The target is a LuxR C-terminal-related transcriptional regulator from Enterobacteriaceae, possibly a single domain of it.

Target sequence: MDIHFKAQSPEAVTLAVWPDNNPLFTDSLAHLITEINVINRVEDFLFVNFCIDNFIYFIHDEWLEKLNKSGLRGVLVIDRFMHSLANYWREKQQDIILLSVGDRDLTSFVSALNSLSYGQSRVLEDVMPITEKEIFVLRKRLSGMSVRNIALTLNCSVKSIYYCQYSLLKKLRRSSRIGEIYIHHSHVHET

Starting binder sequence: MNEEEIKMKILKIIWLLQIASSELTKEEREEARKEGKKVIKRARETGKSEELKKLIKNLEKLI

Structure prediction before any mutation:
């Protein structure tokens, strides 16, 4: 996969954003930064659209390796579904900056943007990170490996793998799982 | 509502709609679009600054 970092905003500040698959995200973020004028040295950052729709880009470490080669400091803009995965990566690389949009509070988001100039880095305190076992299971299931073969590989019970998948579902906030291969946005079912 | 309050309301709606597919339900997106249309109408009646006109144009792209 070839990762390209692009600045995209002809009418506002030049902003490095990745992936470049959502121009509305890029335009909105650039506009917000321009209008509220809150960030010194915005060119030092790569803004990463760390949302559930981009989930597949963030299950392996290639994106992070490319970020590190860029020389830019990563700012992850995180939806509520991706908090646990963001915390997993933050544990691996502590200089990544986490900005959540999950509380839908623009004032808090602007305040967090103001803090970028101070190099602040935050853990999403109320959300348990995905564990190493969980990310291993996720990667193998997405590659098509059966639950039985994963259990054999890890020398554990099939029941243990099902518990791991259940934990992943909860940490990804009950995204629907059809066929255990893909994580989708889904309705939250009430009882 | 003064012009600065209108600008901030427009900015909030733009921000919500840009994350809409991952944060908002279908119903919440439609509510935000309806509110955006109301705010544009009020903004045109209230303020005339070039900054406000740019914000209106940007919101119109989303609704």
């Amino acid at each position: 996969m070839d990762i390209h970092f692009k600045a995209q905003s002809p009418e506002a500040v030049t902003l490095a954003v990745w992936p470049d698959n959502n121009p509305l995200f890029t335009d909105s973020l650039a506009h917000l930064i321009t209008e509220i004028n809150v960030i010194n040295r915005v060119e030092d950052f790569l803004f990463v659209n760390f949302c559930i729709d981009n989930f597949i880009y963030f299950i392996h470490d290639e994106w992070l390796e490319k970020l590190n080669k860029s020389g830019l400091r990563g700012v992850l803009v995180i939806d509520r579904f991706m908090h646990s995965l963001a915390n997993y990566w933050r544990e691996k690389q502590q200089d990544i900056i986490l900005l959540s949009v999950g509380d839908r509070d623009l004032t808090s988001f602007v305040s967090a943007l103001n803090s970028l100039s101070y190099g602040q880095s935050r853990v999403l305190e109320d959300v348990m990170p995905i564990t190493e076992k969980e990310i291993f299971v996720l990667r193998k299931r997405l590659s098509g490996m059966s639950v039985r073969n994963i259990a054999l590989t890890l020398n554990c019970s099939v029941k243990s793998i099902y518990y791991c998948q259940y934990s992943l579902l909860k940490k990804l906030r009950r995204s629907s799982r059809i066929g255990e291969i893909y994580i989708h946005h889904s309705h939250v079912h009430e009882t | 509502m003064n012009e600065e309050e209108i600008k901030m309301k427009i900015l909030k709606i733009i921000w919500l709609l840009q994350i809409a597919s991952s944060e908002l339900t279908k119903e919440e997106r439609e509510e935000a679009r309806k509110e955006g249309k109301k705010v544009i109408k009020r903004a045109r009646e209230t303020g005339k600054s070039e900054e406000l006109k740019k914000l209106i144009k940007n919101l119109e792209k989303l609704i």

All structures and outcomes here come from computational prediction, and none has been confirmed by experiment.

## Mutant 1

How does the binder fare with L16F, L24P and E28A?

Result: It is inferior by the score. In the parent sequence, the starting binder, all three positions meet target R104: L16 grazes it, loop residue L24 rests against it, and E28 in helix 2 forms a salt bridge. The mutant has no reliably modelled pose. Losing the charge pair may contribute, but the three effects cannot be separated.

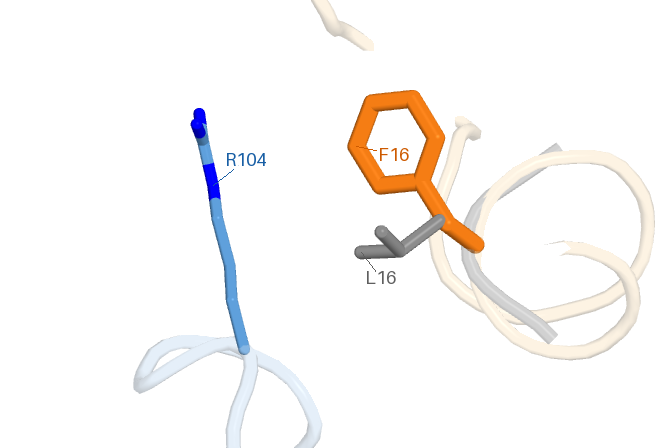
L16F near target R104, overlaid on the parent's pose, with the old side chain gray, the new one orange and target residues blue. Each close-up shows one of several predicted models, with close polar atoms joined by dashes; the description keeps to bonds found in a majority of the models.

## Mutant 2

What does E28M do on its own?

Result: It makes a poorer predicted binder, with no dependable pose. Methionine is long and flexible like glutamate but uncharged, so it cannot keep the salt bridge to target R104. That pairing probably helps position the binder.

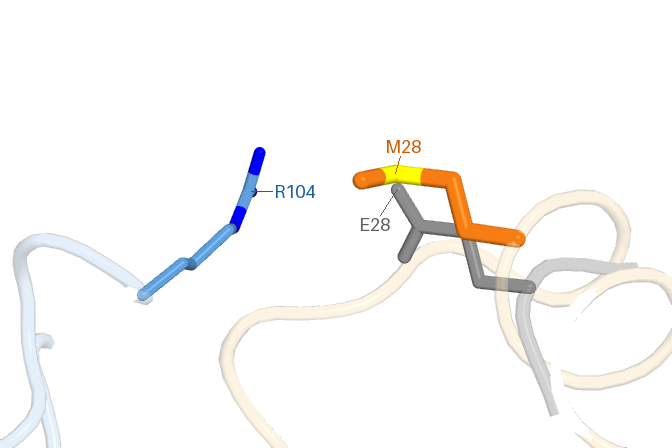
E28M beside target R104.

## Mutant 3

What follows from S21N, L55Y and K61Y?

Result: The score is essentially unchanged, and the parent sequence stays. In helix 3, Y55 keeps leucine's packing against target E35 and adds a hydrogen bond to it. Y61 reaches target L24, whereas lysine had no stable contact. Position 21 engages the target in neither form. The extra contacts bring no net benefit.

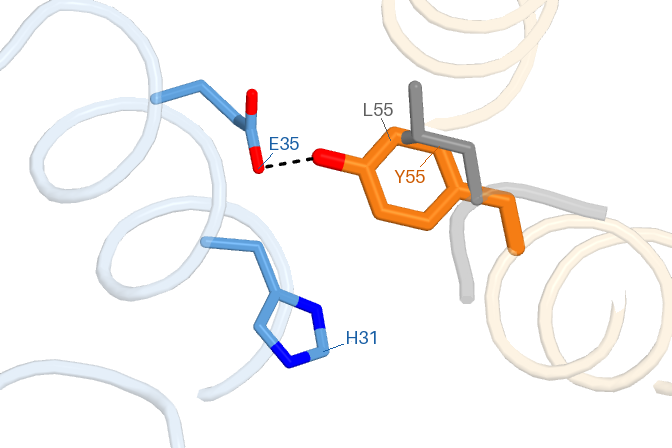
L55Y with target H31 and E35.

## Mutant 4

How do W15Y and Q18V, both in helix 1, affect the design?

Result: This mutant is a better predicted binder and becomes the parent sequence. Y15 retains tryptophan's contacts with target R104, D105, L106 and F109, though not V101. V18 lies against target L24 and S28, as glutamine did, and also reaches F25. Binder L16 and I19 gain packing on target R104 and F109 respectively, while binder E23 loses a backbone hydrogen bond to target R80. Smaller side chains may let the helix settle into this largely hydrophobic surface, though neither mutation can be credited alone.

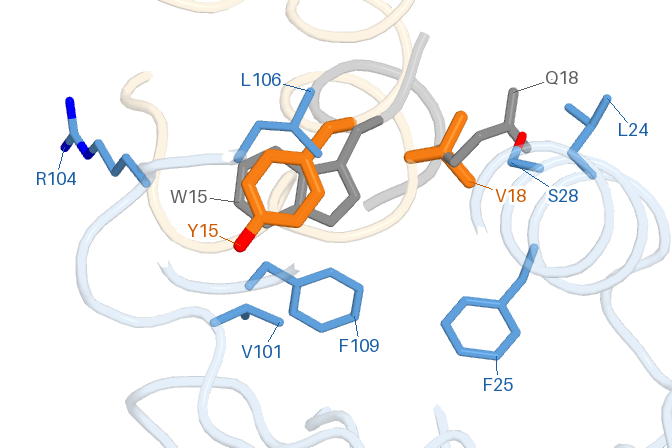
W15Y and Q18V among target L24, F25, S28, V101, R104, L106 and F109.

## Mutant 5

What happens with K12I in helix 1?

Result: The mutant is far inferior by the score, and its placement becomes uncertain. K12 only brushes target L106, so the contacts do not explain a loss this large. Offering a hydrophobic side chain to a nearby leucine is not enough.

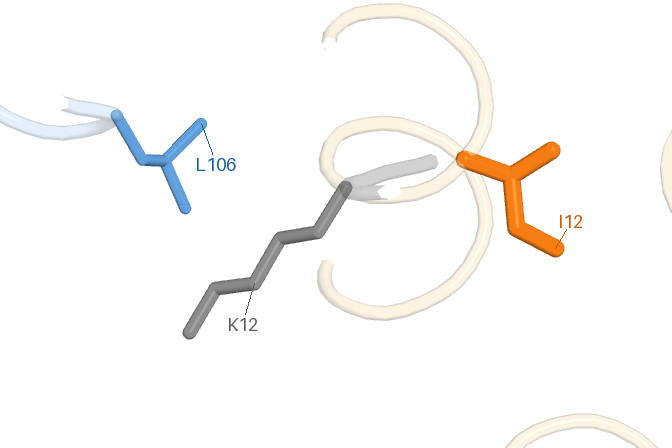
K12I near target L106.

## Mutant 6

What is the combined effect of K12E, E23A and K54R?

Result: It is level with the parent sequence by the score and is not retained. E23, at the end of helix 1, touched target R80, V101, G102 and R104 and hydrogen-bonded with R80 and R104. Alanine keeps only the G102 contact, and binder A20 loses target V101. Meanwhile E12 packs against target L106, and R54, replacing a lysine that skimmed target H31, hydrogen-bonds to target S9 and forms a salt bridge with E35. Gains and losses may cancel.

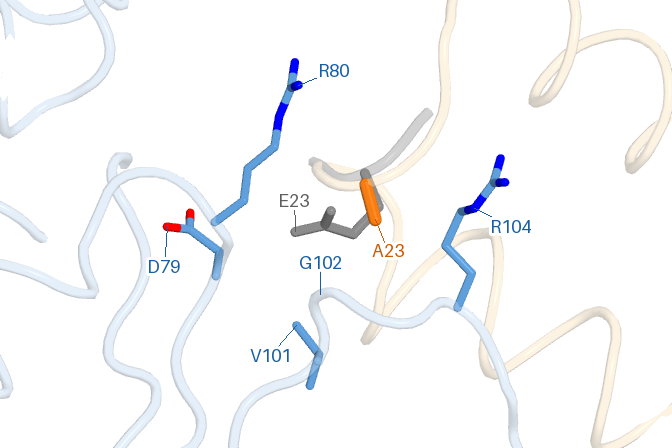
E23A with target D79, R80, V101, G102 and R104.

## Mutant 7

Where do Y15N and L24M leave the binder?

Result: It is a much poorer predicted binder, lacking a reliable pose. Asparagine is too small and polar to reproduce the ring's packing against target R104, D105, L106 and F109. That is a plausible cause, although methionine also replaces a leucine lying against target R104.

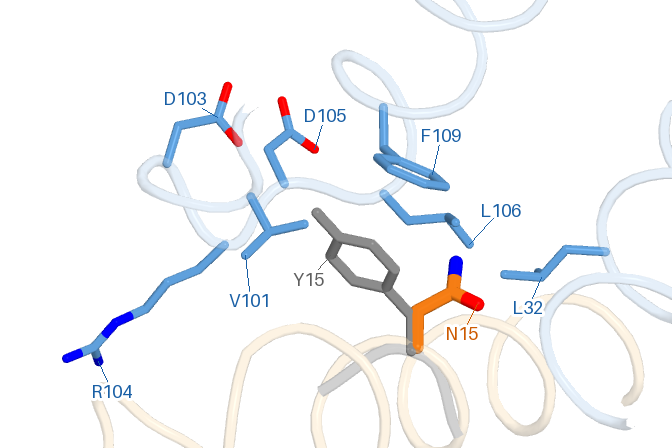
Y15N overlaid on the parent's pose, with target L32, V101, D103, R104, D105, L106 and F109.

## Mutant 8

What does L24D do in the binder's loop?

Result: By the score it is inferior, and no pose is well supported. An acid near target R104 might seem attractive, but arginine also has a hydrocarbon stem and a flat face for nonpolar packing. Leucine's contact with R104 is probably of this kind, which aspartate would replace poorly.

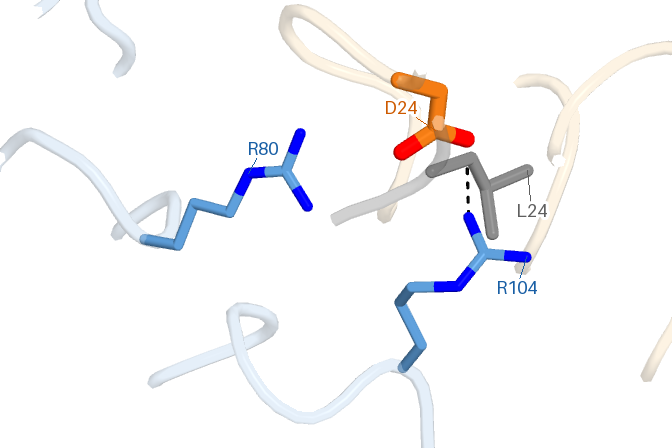
L24D near target R80 and R104.

## Mutant 9

How does E23P compare with the parent sequence?

Result: It is a poorer predicted binder and has no trustworthy pose. E23 hydrogen-bonds to the backbone of target R80 and uses its own backbone to bond with target R104. Proline lacks both the carboxylate and a backbone NH, and it may distort the end of helix 1.

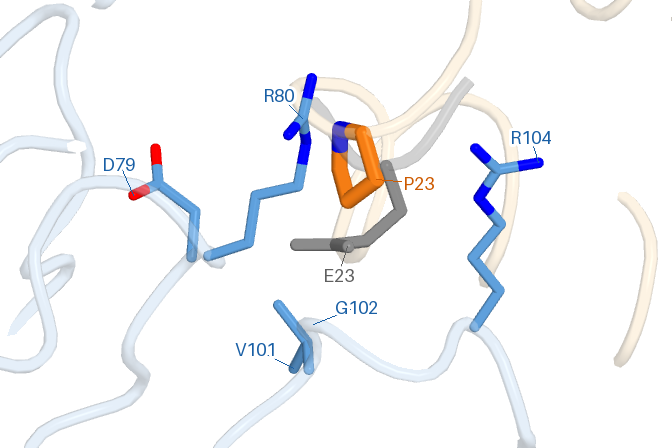
E23P with target D79, R80, V101, G102 and R104.

## Mutant 10

What comes of I14Y in helix 1?

Result: The mutant is superior by the score and takes over as the parent sequence. Isoleucine scarcely reached target S28, whereas the longer tyrosine packs against it. Neighbouring binder Y15 gains hydrogen bonds to the backbone of target V101 and R104, suggesting that the helix sits more favorably. The gain comes despite binder E4 approaching the like-charged target E35, and binder E23 losing its target G102 contact and a backbone hydrogen bond to R104.

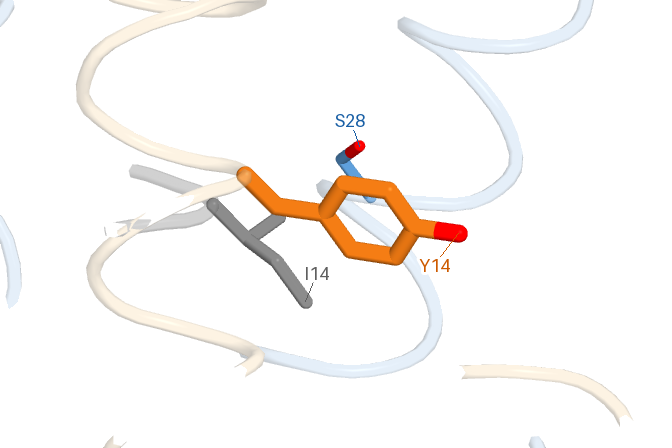
I14Y beside target S28.

## Mutant 11

What is the effect of E23V alone?

Result: It gives a poorer predicted binder. Valine removes a like-charge approach to target D103, packs against R80, G102 and R104, and bonds to R104 through its backbone. However, glutamate's hydrogen bonds to the backbone of target R80, D103 and R104 disappear. Binder Y15 trades backbone partners V101 and R104 for D103, and binder K12 leaves target L106. In this setting, the losses seem to outweigh the relief of repulsion.

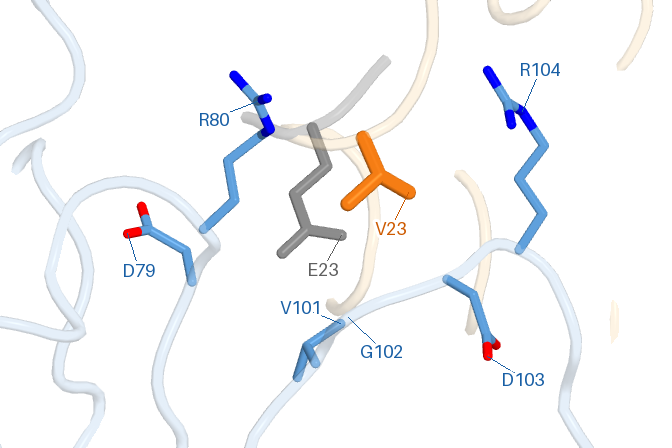
E23V with target D79, R80, V101, G102, D103 and R104.

## Mutant 12

How does the design respond to I19F in helix 1?

Result: It is markedly inferior by the score. I19 nestles against target F25, S28, V101 and F109. Phenylalanine reaches target L29 and V77 but loses F109. Binder Y15 loses hydrogen bonds to the backbone of target R104 and D105, and binder S22 loses its bond to target D79. New contacts from binder E23, including a salt bridge to target R80, do not compensate. The larger ring probably shifts the helix.

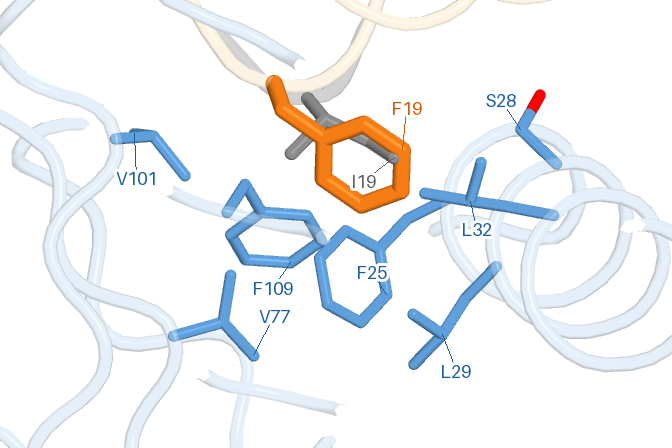
I19F among target F25, S28, L29, L32, V77, V101 and F109.

## Mutant 13

What do Y15F, L24W and L55S do together?

Result: Predicted binding is much poorer, and the pose is unresolved. Phenylalanine lacks the hydroxyl of Y15, a residue that hydrogen-bonds to the backbone of target V101, R104 and D105. Tryptophan adds bulk beside target R104, and serine shortens a side chain that lay against target H31. Any of these could contribute.

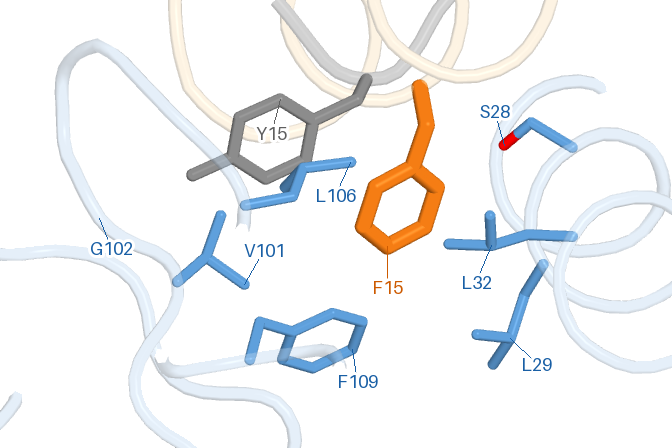
Y15F with target S28, L29, L32, V101, G102, L106 and F109.

## Mutant 14

How does a binder with Y15K, S22R and E23W perform?

Result: This one is far inferior by the score, with no credible placement. Lysine removes the ring that packs against target L106 and F109. Arginine replaces a small serine that bonded to target D79 and touched F81, while tryptophan replaces glutamate's polar links to target R80, D103 and R104. Lost packing and crowding are both possible causes.

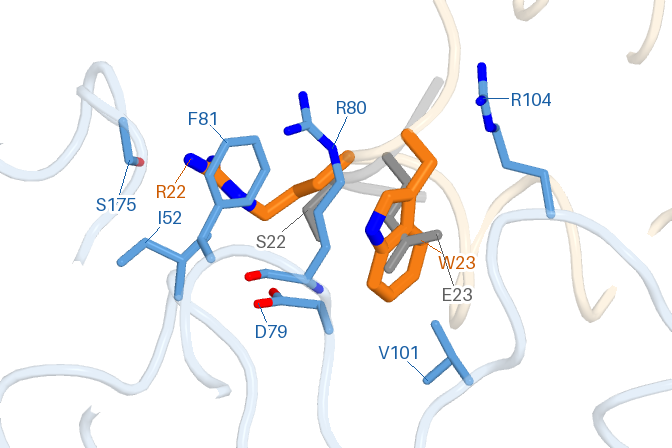
E23W and S22R overlaid on the parent's pose, with target I52, D79, R80, F81, V101, R104 and S175.

## Mutant 15

What happens when Y15W restores the original residue?

Result: The mutant is a far poorer predicted binder, without a settled pose. Tryptophan was accommodated in the starting binder, but the parent sequence now contains Y14 and V18. In this context, the larger ring may fit badly or fail to reproduce tyrosine's hydrogen bonds to the target backbone.

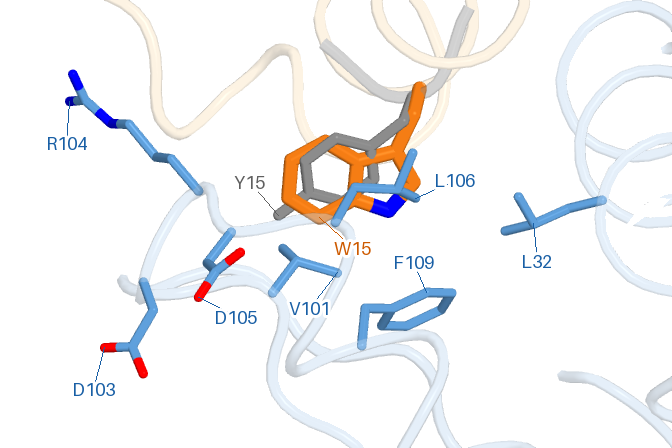
Y15W with target L32, V101, D103, R104, D105, L106 and F109.

## Mutant 16

What is the outcome of E23V, L24V and N58F?

Result: The mutant is far superior by the score, and all three mutations are kept. In helix 3, N58 made a hydrogen bond to target D27, whereas F58 spreads across target L24, D27, S28 and H31. V23 packs against target R80 and D103, without glutamate's charge, and bonds to R104 through its backbone. Binder V24 preserves the R104 contact. Binder S22 gains packing on target D79 and a backbone bond to R80, while Y15 exchanges backbone partner V101 for D103. Binder K12 leaves target L106, and binder E4 moves away from target E35.

Since E23V alone was inferior, the gain appears to depend on its companions. The broad F58 contact is a likely contributor, but it is not isolated from L24V.

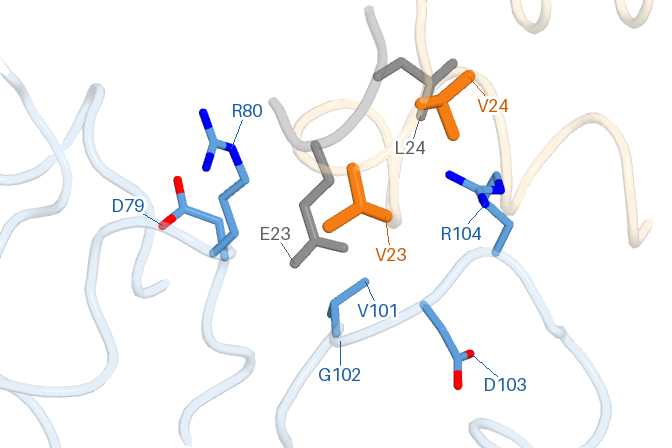
E23V and L24V with target D79, R80, V101, G102, D103 and R104.

## The final design

Mutant 16 is the best overall, carrying I14Y, W15Y, Q18V, E23V, L24V and N58F. It is a far better predicted binder than the start, and its interface is modelled with confidence.

Final binder sequence: MNEEEIKMKILKIYYLLVIASSVVTKEEREEARKEGKKVIKRARETGKSEELKKLIKFLEKLI

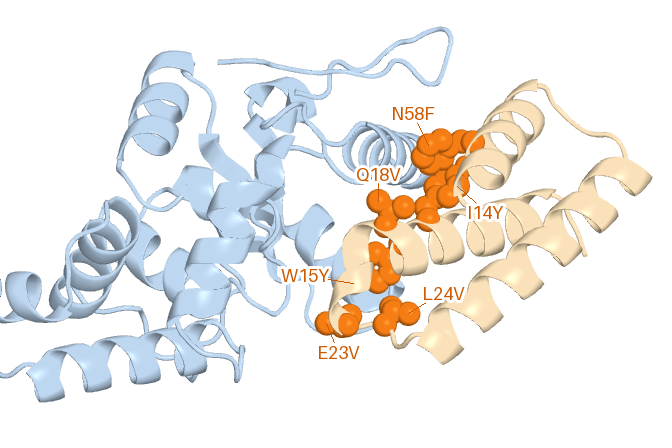
The final complex, with the target pale blue, the binder pale orange and side chains that differ from the start as orange spheres.

## What the predictions favor

Helix 1 carries most of the modelled interface. The predictions favor tyrosine at binder position 15, combining packing on target V101, L106 and F109 with hydrogen bonding to the adjacent loop backbone. Compact aliphatic residues suit positions 18 and 19, which together cover target L24, F25, S28, L29, L32, V101 and F109. Aromatic rings at binder positions 14 and 58 cover target S28 and H31, with binder L11 and L55 extending the contact to target E35.

Around target R104, the predictions favor an acid at binder position 28 and a branched nonpolar residue at 24. Binder S22 and V23 meet the loop around target R80, although V23 is favored only alongside V24 and F58.

Mutations to avoid in the backgrounds tried are K12I, Y15W, I19F, E23P, L24D and E28M, and every combination that replaced Y15 is also disfavored. Added bulk appears useful along target S28 and H31 but costly at binder positions 15 and 19, and extra contacts alone do not guarantee better predicted binding.